A proline held between two aspartates is the landmark of this site. It sits on an exposed loop, with acid on both sides and a pair of glycines just beyond. A binder here has to satisfy negative charge while finding something greasy to rest on. The target is a DUF6894 domain-containing protein from the Rhizobium/Agrobacterium group.

Target sequence: MPRYFFSLDFSEETIADPDGGEASDLNAARDDARAAIREIAAQYLKAGIQLTLISITICDSDNRELAKVTTGEALD

The binder is a nanobody, numbered sequentially along the chain shown.

Starting nanobody: QVQLQESGGGLVQAGGSLRVSCAASGRPVHFAIMAWFRQAPGKEREFLAAMKTMGRTHYGDSVRGRFTISRDYAKNSVDLQLDGLRPEDTAVYYCAATRRSTTGLYPSEFDYWGQGTQVTVSS

Modelled complex:
């Protein structure tokens, strides 16, 4: 299965995805990003603070951007 | 400046449970990896569990099935649930973190460390 790398883009910083994860294709990787955004958003909601995650950027092993899943579209 | 602080250690009888918690203080900083290690007297620090990005977890063999790591990005915290405790689990438990990827989960690869919390398991 292809390997995708998911950078978490917070308003205050971006954190890298050191190992990446396998997904069957880019659409599956986008689904993984959507699920992660929803989990993080739930944590912020429970804490009663403003969600600072802007997007998850999906890259290949050469650090080329393949897709960007915004928080807005994941929570739509 | 980011500081890690552990809590939740203590004395418990064999078969019991504890939850150790780690919170980062200072500026809001998100780490690529947050992890738990432990060190018994006279031994090297032992890797227990790590939480990477996207919720990926990795557990050390000695704690398989007994310990559970969880991470909260909003609270900038990582917890380790310690179940089925045995006297050989007696150690100082350390929280560690890094902003970078590592090729292994060795103590030298982590940039930030807490002061540790003592867990003592009596028979």
């Amino acid at each position: 299965m292809p390997r995708y790398f998911f950078s978490l883009d917070f308003s205050e910083e971006t954190i890298a995805d050191p190992d990446g994860g396998e997904a069957s294709d880019l659409n599956a990787a986008r689904d993984d990003a959507r699920a992660a955004i929803r989990e993080i958003a739930a944590q912020y909601l429970k804490a009663g603070i403003q969600l600072t995650l802007i997007s998850i950027t999906i890259c290949d092993s050469d650090n080329r951007e393949l897709a960007k899943v915004t928080t807005g579209e994941a929570l739509d | 400046q980011v500081q890690l602080q552990e809590s939740g250690g203590g004395l418990v009888q064999a078969g019991g449970s504890l939850r150790v918690s780690c919170a980062a203080s200072g500026r809001p900083v998100h780490f690529a990896i947050m992890a738990w290690f432990r060190q018994a007297p006279g031994k090297e620090r032992e890797f227990l569990a790590a939480m990477k990005t996207m919720g990926r977890t990795h557990y050390g063999d000695s704690v398989r099935g007994r310990f559970t790591i969880s991470r909260d990005y909003a609270k900038n915290s990582v917890d380790l649930q310690l179940d089925g405790l045995r006297p050989e689990d007696t150690a100082v438990y350390y929280c560690a973190a890094t902003r970078r990827s590592t090729t292994g989960l060795y103590p030298s690869e982590f940039d930030y460390w807490g002061q540790g919390t003592q867990v003592t398991v009596s028979s």

The landmark is target D17-P18-D19, followed by G20 and G21. Nearby strands offer F6, L8, F10, E13 and I15, and helices add D32, A36, I40 and Q43.

The starting nanobody meets the acids with basic side chains: K52 pairs with D19, R56 with D17, and R99 with E13. Its H30 also hydrogen-bonds to E13. M54 covers F6 and A36, S101 lies against P18, and the framework residues R71, D72, Y73 and A74 line up along Q43 and its neighbors.

Structures and effects alike were computed from modelled interfaces; nothing was measured at the bench. Each mutant below is compared with the running best, the strongest design up to that point.

## V29H + M54K + R56H

This mutant changed three residues of the starting nanobody. V29 in CDR1 only grazed target E13. In CDR2, M54 lay across F6, D32 and A36, while R56 formed a salt bridge with D17 and held the backbone of G20.

Predicted binding was reduced, so the starting design stayed the running best. H56 kept its hold on G20 but lost the salt bridge to D17, and K54 no longer reached A36. Losing the charge pairing is a likely contributor, though the three swaps cannot be separated.

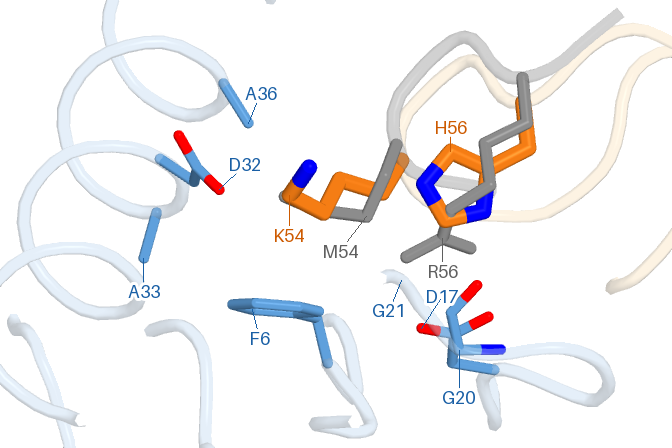
M54K and R56H beside target residues F6, D17, G20 and D32, with the old side chains in gray, the new ones in orange and the target's in blue. The close-ups each come from a single predicted structure, whose polar contacts are dashed; some don't hold up in repeat predictions, and the text doesn't count them.

## A32I + R56P + S101L

Here the swaps fell in all three CDRs. A32 made only slight contact with target A16, R56 bridged to D17 and gripped G20, and S101 rested on P18.

Predicted binding was greatly reduced, and none of the swaps was kept. The model gave no reliable placement for this mutant, so its contacts cannot explain the drop. What is certain is that proline cannot replace arginine's positive charge opposite D17.

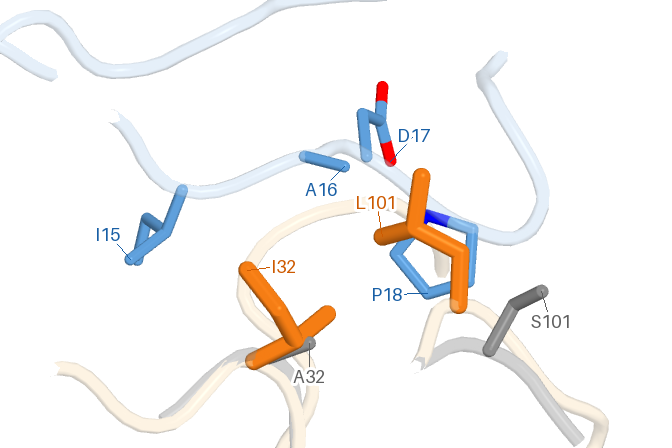
A32I and S101L near target residues I15, A16, D17 and P18, with the mutant laid onto the earlier design's pose.

## P28K + R100K

P28 in CDR1 brushed the target's E12 and E13. R100 in CDR3 had no lasting contact, and its swap to lysine preserved the positive charge.

Predicted binding was improved, and both swaps carried forward into a new running best. K28 itself made only a loose approach to Y44, and K100 still touched nothing steadily. Elsewhere, S101 gained a hydrogen bond to the backbone of A16, and T103 reached P18. An extra positive charge near an acidic surface may help, but neither swap was tested alone.

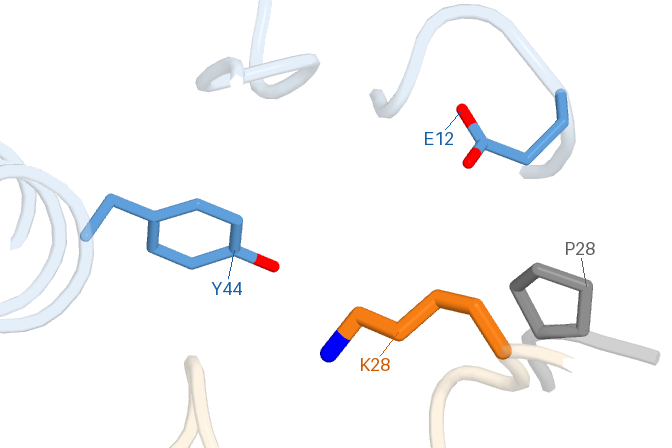
P28K near target residues E12 and Y44.

## A32E

A single swap put an acid at A32, a small CDR1 residue that barely met target I15.

Predicted binding was unchanged, and the running best kept its alanine. E32 did find partners, lying against I15 and A16 and hydrogen-bonding to the backbone of A16. In exchange, H30 let go of E12, and S101 lost its own bond to A16's backbone. The gains and losses probably offset each other.

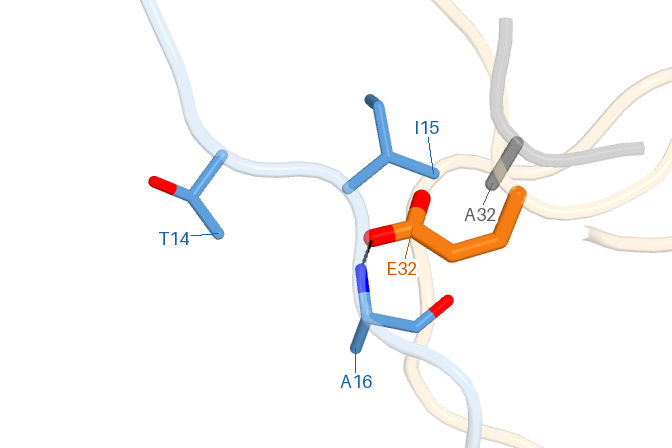
A32E near target residues T14, I15 and A16.

## M54I + R56E + S101T

M54 covered F6, D32 and A36; R56 held D17 and G20; and S101 touched A16 and P18 while hydrogen-bonding to A16's backbone. The mutant replaced them with a branched greasy residue, an acid and a slightly larger alcohol.

The result was a large predicted loss: binding was greatly reduced, and the running best stood. I54 kept F6 and A36 but not D32, and T101 lost the bond to A16. E56 now sat close to D17, acid facing acid. That repulsion is the plainest candidate, although the other swaps may have contributed.

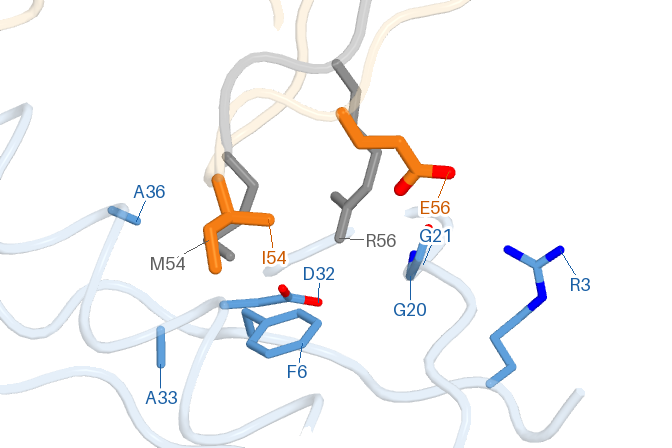
M54I and R56E near target residues F6, G20, D32 and A36.

## V29S

V29, at the edge of CDR1, was exchanged for a smaller, polar serine. The valine had only skimmed target E13.

Predicted binding was improved, making S29 part of the running best. The serine touched E13 no more firmly than valine had. Around it, H30 gave up F10 and E12 but gained a side-chain bond to E13, A32 settled on P18, and T53 bonded to the backbone of A16. These shifts accompany the gain, but the contacts at position 29 do not explain it.

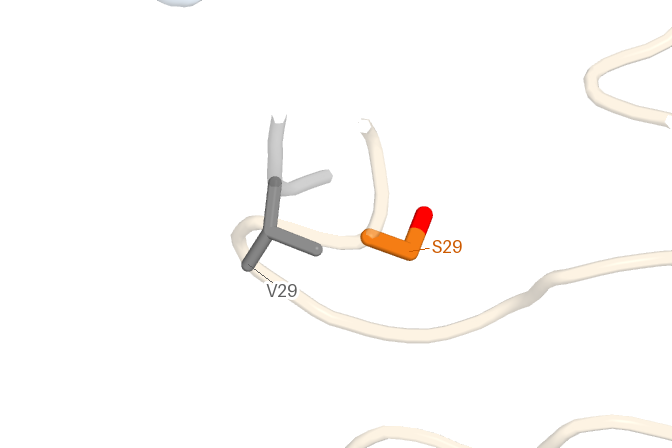
V29S, with the old binder laid onto the new pose and no target residue close enough to be drawn.

## T53I

T53 in CDR2 rested on target L8 and D17, and its side chain hydrogen-bonded to the backbone of A16. Isoleucine is greasier and cannot make that bond.

Predicted binding was reduced, so threonine remained in the running best. I53 added contact with I15 while keeping L8 and D17, but the bond to A16 was gone. R56 also lost its hold on G20 and G21. Lost polar contacts probably outweighed the added greasy surface.

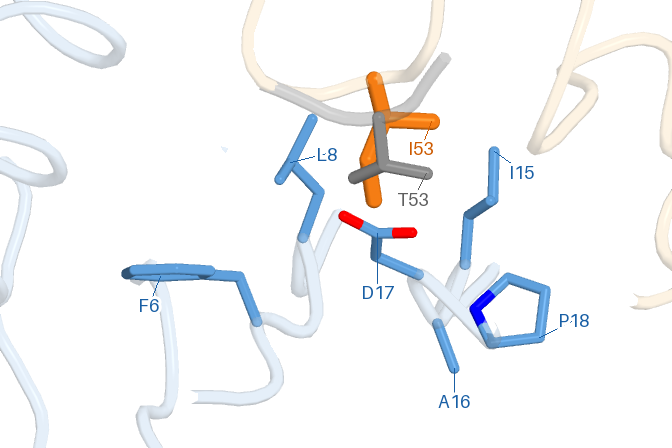
T53I near target residues L8, I15, A16 and D17.

## F31Y + A32I + K52E

F31 lightly met I15, A32 sat on P18, and K52 formed a salt bridge with D19. The last swap reversed the charge at position 52.

Predicted binding was greatly reduced, and the running best was left as it was. Y31 and I32 kept much the same neighbors as before. E52, however, lay near both D17 and D19, and T102 lost its hydrogen bonds to D19. Repulsion between acids is the likeliest reason, with the caveat that three swaps came together.

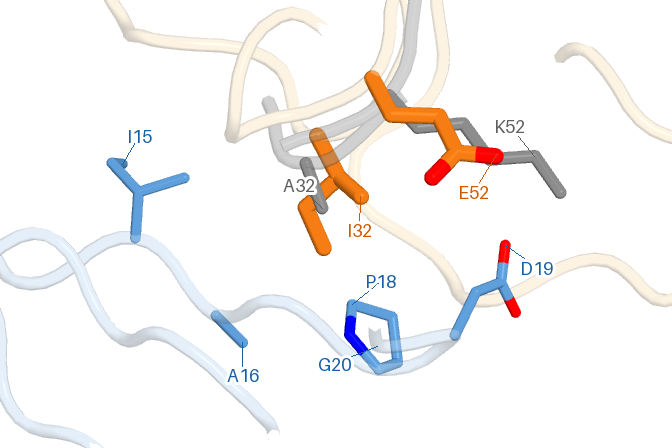
A32I and K52E near target residues I15, P18, D19 and G20.

## R56G + S101K

R56 paired with D17, bonded to G20's backbone and lay over both glycines. S101 rested on P18 and hydrogen-bonded to D19.

This mutant's predicted binding was reduced, leaving the running best in place. G56 had no side chain with which to replace any of those contacts. K101 still met P18, but the bond to D19 disappeared. Losing arginine's charge and reach probably mattered, though S101K may share the blame.

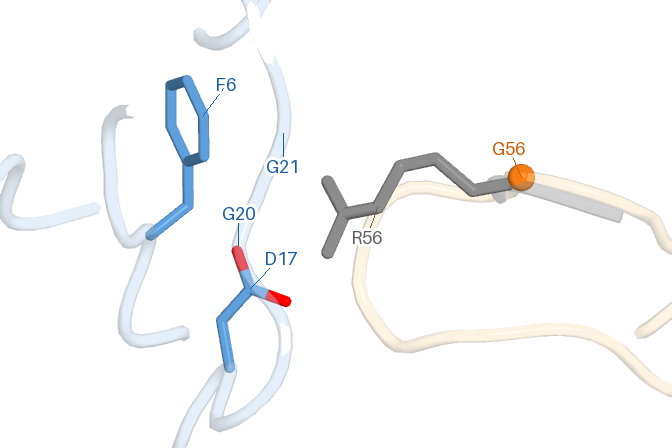
R56G near target residues F6, D17, G20 and G21.

## K28I + R56F + S101E

K28 skimmed E13, R56 held D17 and the glycines, and S101 joined P18 and D19. The mutant removed two positive charges and added a negative one.

Predicted binding was greatly reduced, and no swap was carried forward. F56 made good use of its size, covering F6, G20 and G21, yet it could not pair with D17. E101 kept P18 but lost the bond to D19. The overall shift toward negative charge suits an acidic site poorly, which may explain the drop.

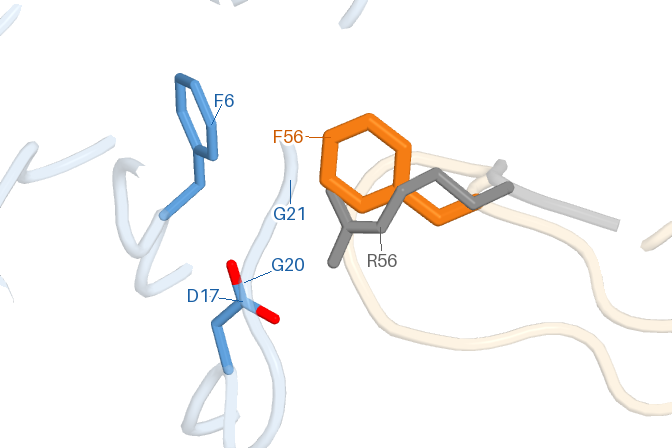
R56F near target residues F6, D17, G20 and G21.

## T102P

T102 in CDR3 hydrogen-bonded to target D19 through both its backbone and its side chain. Proline removed the side-chain hydroxyl and the backbone NH.

Predicted binding was unchanged, and the running best kept threonine. P102 had no lasting contact with the target at all. The lost bonds to D19 therefore seem to contribute little in this model.

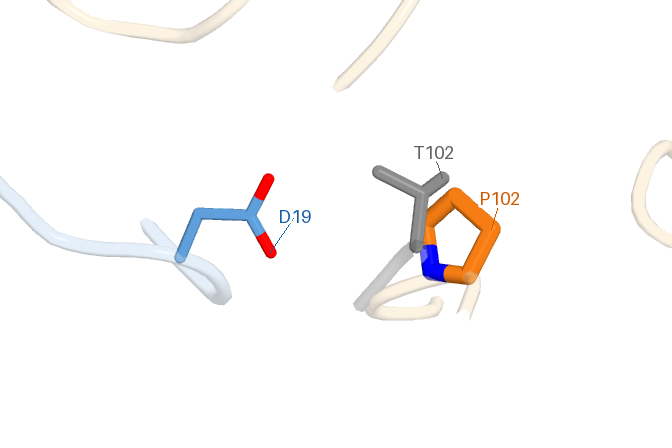
T102P near target residue D19.

## I33P + R56G + T102S

I33 made faint contact with P18 and D19, R56 held D17 and the glycines, and T102 bonded to D19.

Predicted binding was greatly reduced, so all three swaps were dropped. P33 rested on P18, and S102 kept only its backbone bond to D19. G56 again left D17 and the glycines unattended, while K52 lost its salt bridge with D19. Losing both charge pairings is a reasonable explanation, but no single swap can be held responsible.

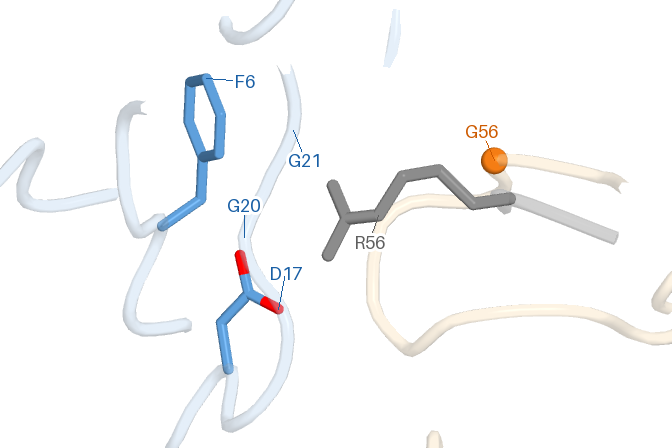
R56G near target residues F6, D17, G20 and G21.

## F31I + I33L + S101Y

F31 and I33 made only light contacts, with I15 and with P18 and D19 respectively. S101 rested on P18 and bonded to D19.

Predicted binding was reduced, and the running best did not change. Y101 looked well placed, touching P18 and D19 and keeping the bond to D19. Yet H30 lost its contacts with E13, only partly covered by the backbones of K28 and S29. That loss may outweigh tyrosine's extra surface.

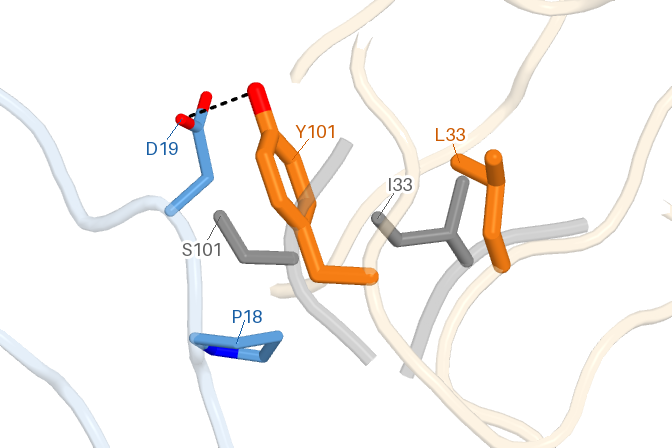
I33L and S101Y near target residues P18 and D19.

## S29Q

The serine at position 29, still just skimming E13, was swapped for glutamine, which is also polar but longer.

Predicted binding was reduced, so S29 stayed. Q29 came no closer to E13. Nearby, A32 left P18, and T53 exchanged its bond to A16 for one to D17. Glutamine's greater size may disturb the loop, but its own contacts do not show why.

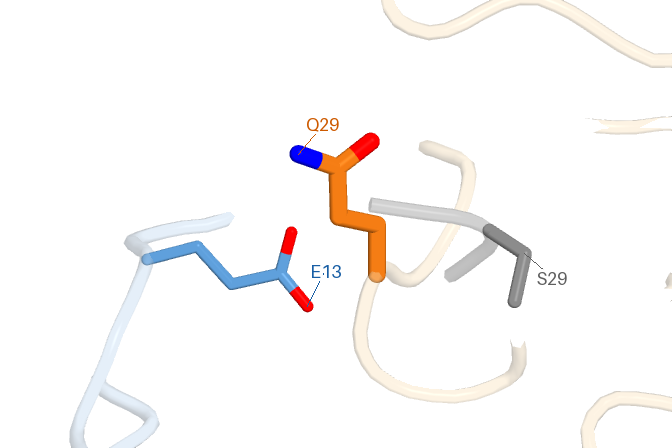
S29Q near target residue E13, with the old binder laid onto the new pose.

## T53I + G55D + H58Y

T53I returned, now with company. T53 touched L8 and D17 and bonded to A16's backbone, while G55 and H58 had no lasting target contact.

Predicted binding was improved, and all three swaps entered the running best. I53 now rested on F6, I15 and D17, and R56 kept its hold on the glycines, unlike in the T53I single mutant. D55 came only loosely near E39, and Y58 touched nothing steadily. The benefit evidently depends on the company I53 keeps, but the contacts do not reveal which partner matters.

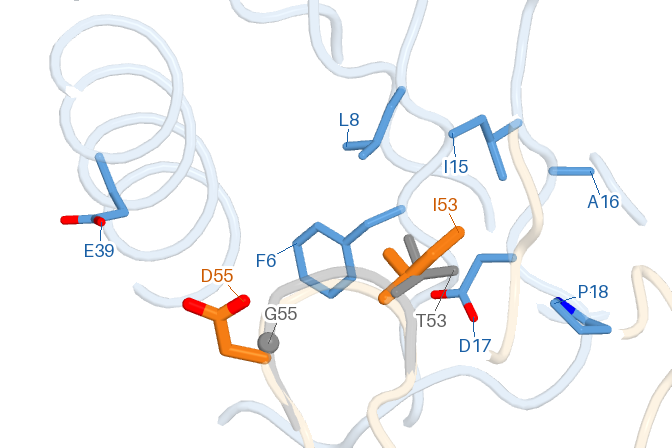
T53I and G55D near target residues F6, I15, D17 and E39.

## T102Y

T102 still bonded to D19 through backbone and side chain. Tyrosine put a large aromatic ring in its place.

Predicted binding was greatly reduced, and threonine was retained. Y102 barely met P18 and D19. A32 lost P18, R56 lost G21, and S101 lost its bond to D19. Since T102P also gave up the bonds to D19 without a penalty, tyrosine's bulk is the likelier problem.

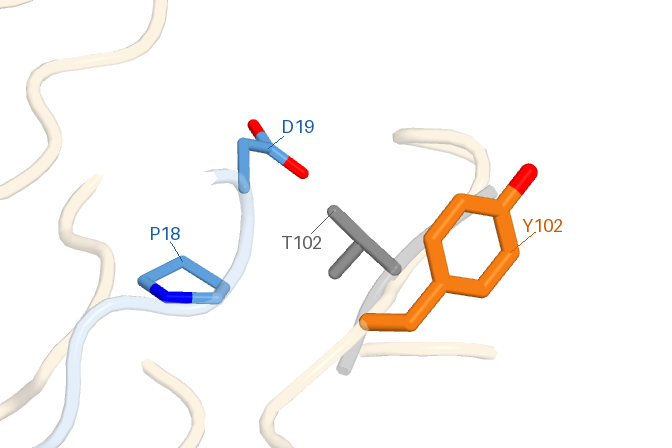
T102Y near target residues P18 and D19, with the old binder laid onto the new pose.

## The final design

The overall best is the mutant that added T53I + G55D + H58Y, on top of P28K + R100K and V29S. Its predicted binding is greatly improved over the start.

Final nanobody: QVQLQESGGGLVQAGGSLRVSCAASGRKSHFAIMAWFRQAPGKEREFLAAMKIMDRTYYGDSVRGRFTISRDYAKNSVDLQLDGLRPEDTAVYYCAATRKSTTGLYPSEFDYWGQGTQVTVSS

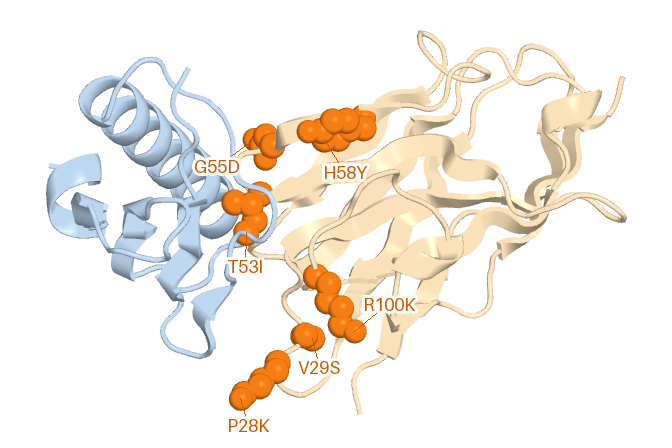
The whole final complex, with the target in pale blue, the binder in pale orange and the side chains that differ from the start as orange spheres.

## What this target wants from a binder

The predictions favor positive charge facing the loop acids. R56 should stay arginine: it reaches D17 and G20 together, and every mutant that replaced it lost predicted binding, though always alongside other swaps. K52 pairs with D19, and the one mutant with an acid there fell sharply. Acids at either position are best avoided.

H30 appears valuable for its hold on E13, but it was never changed. The same is true of the framework residues along Q43, so their importance is inferred from contacts alone.

Around F6 and A36, a flexible greasy side chain such as M54 fits well; lysine and isoleucine appeared there only in weaker mutants. Isoleucine at position 53 is favored only together with G55D and H58Y.

Near P18, small residues are the safer choice. S101 had no successful replacement, though none was tested alone. Position 102 tolerated proline but not tyrosine, and position 29 preferred serine to valine or glutamine. A32 accepted glutamate without gain, so an acid is not harmful everywhere: what matters is which target residue it faces.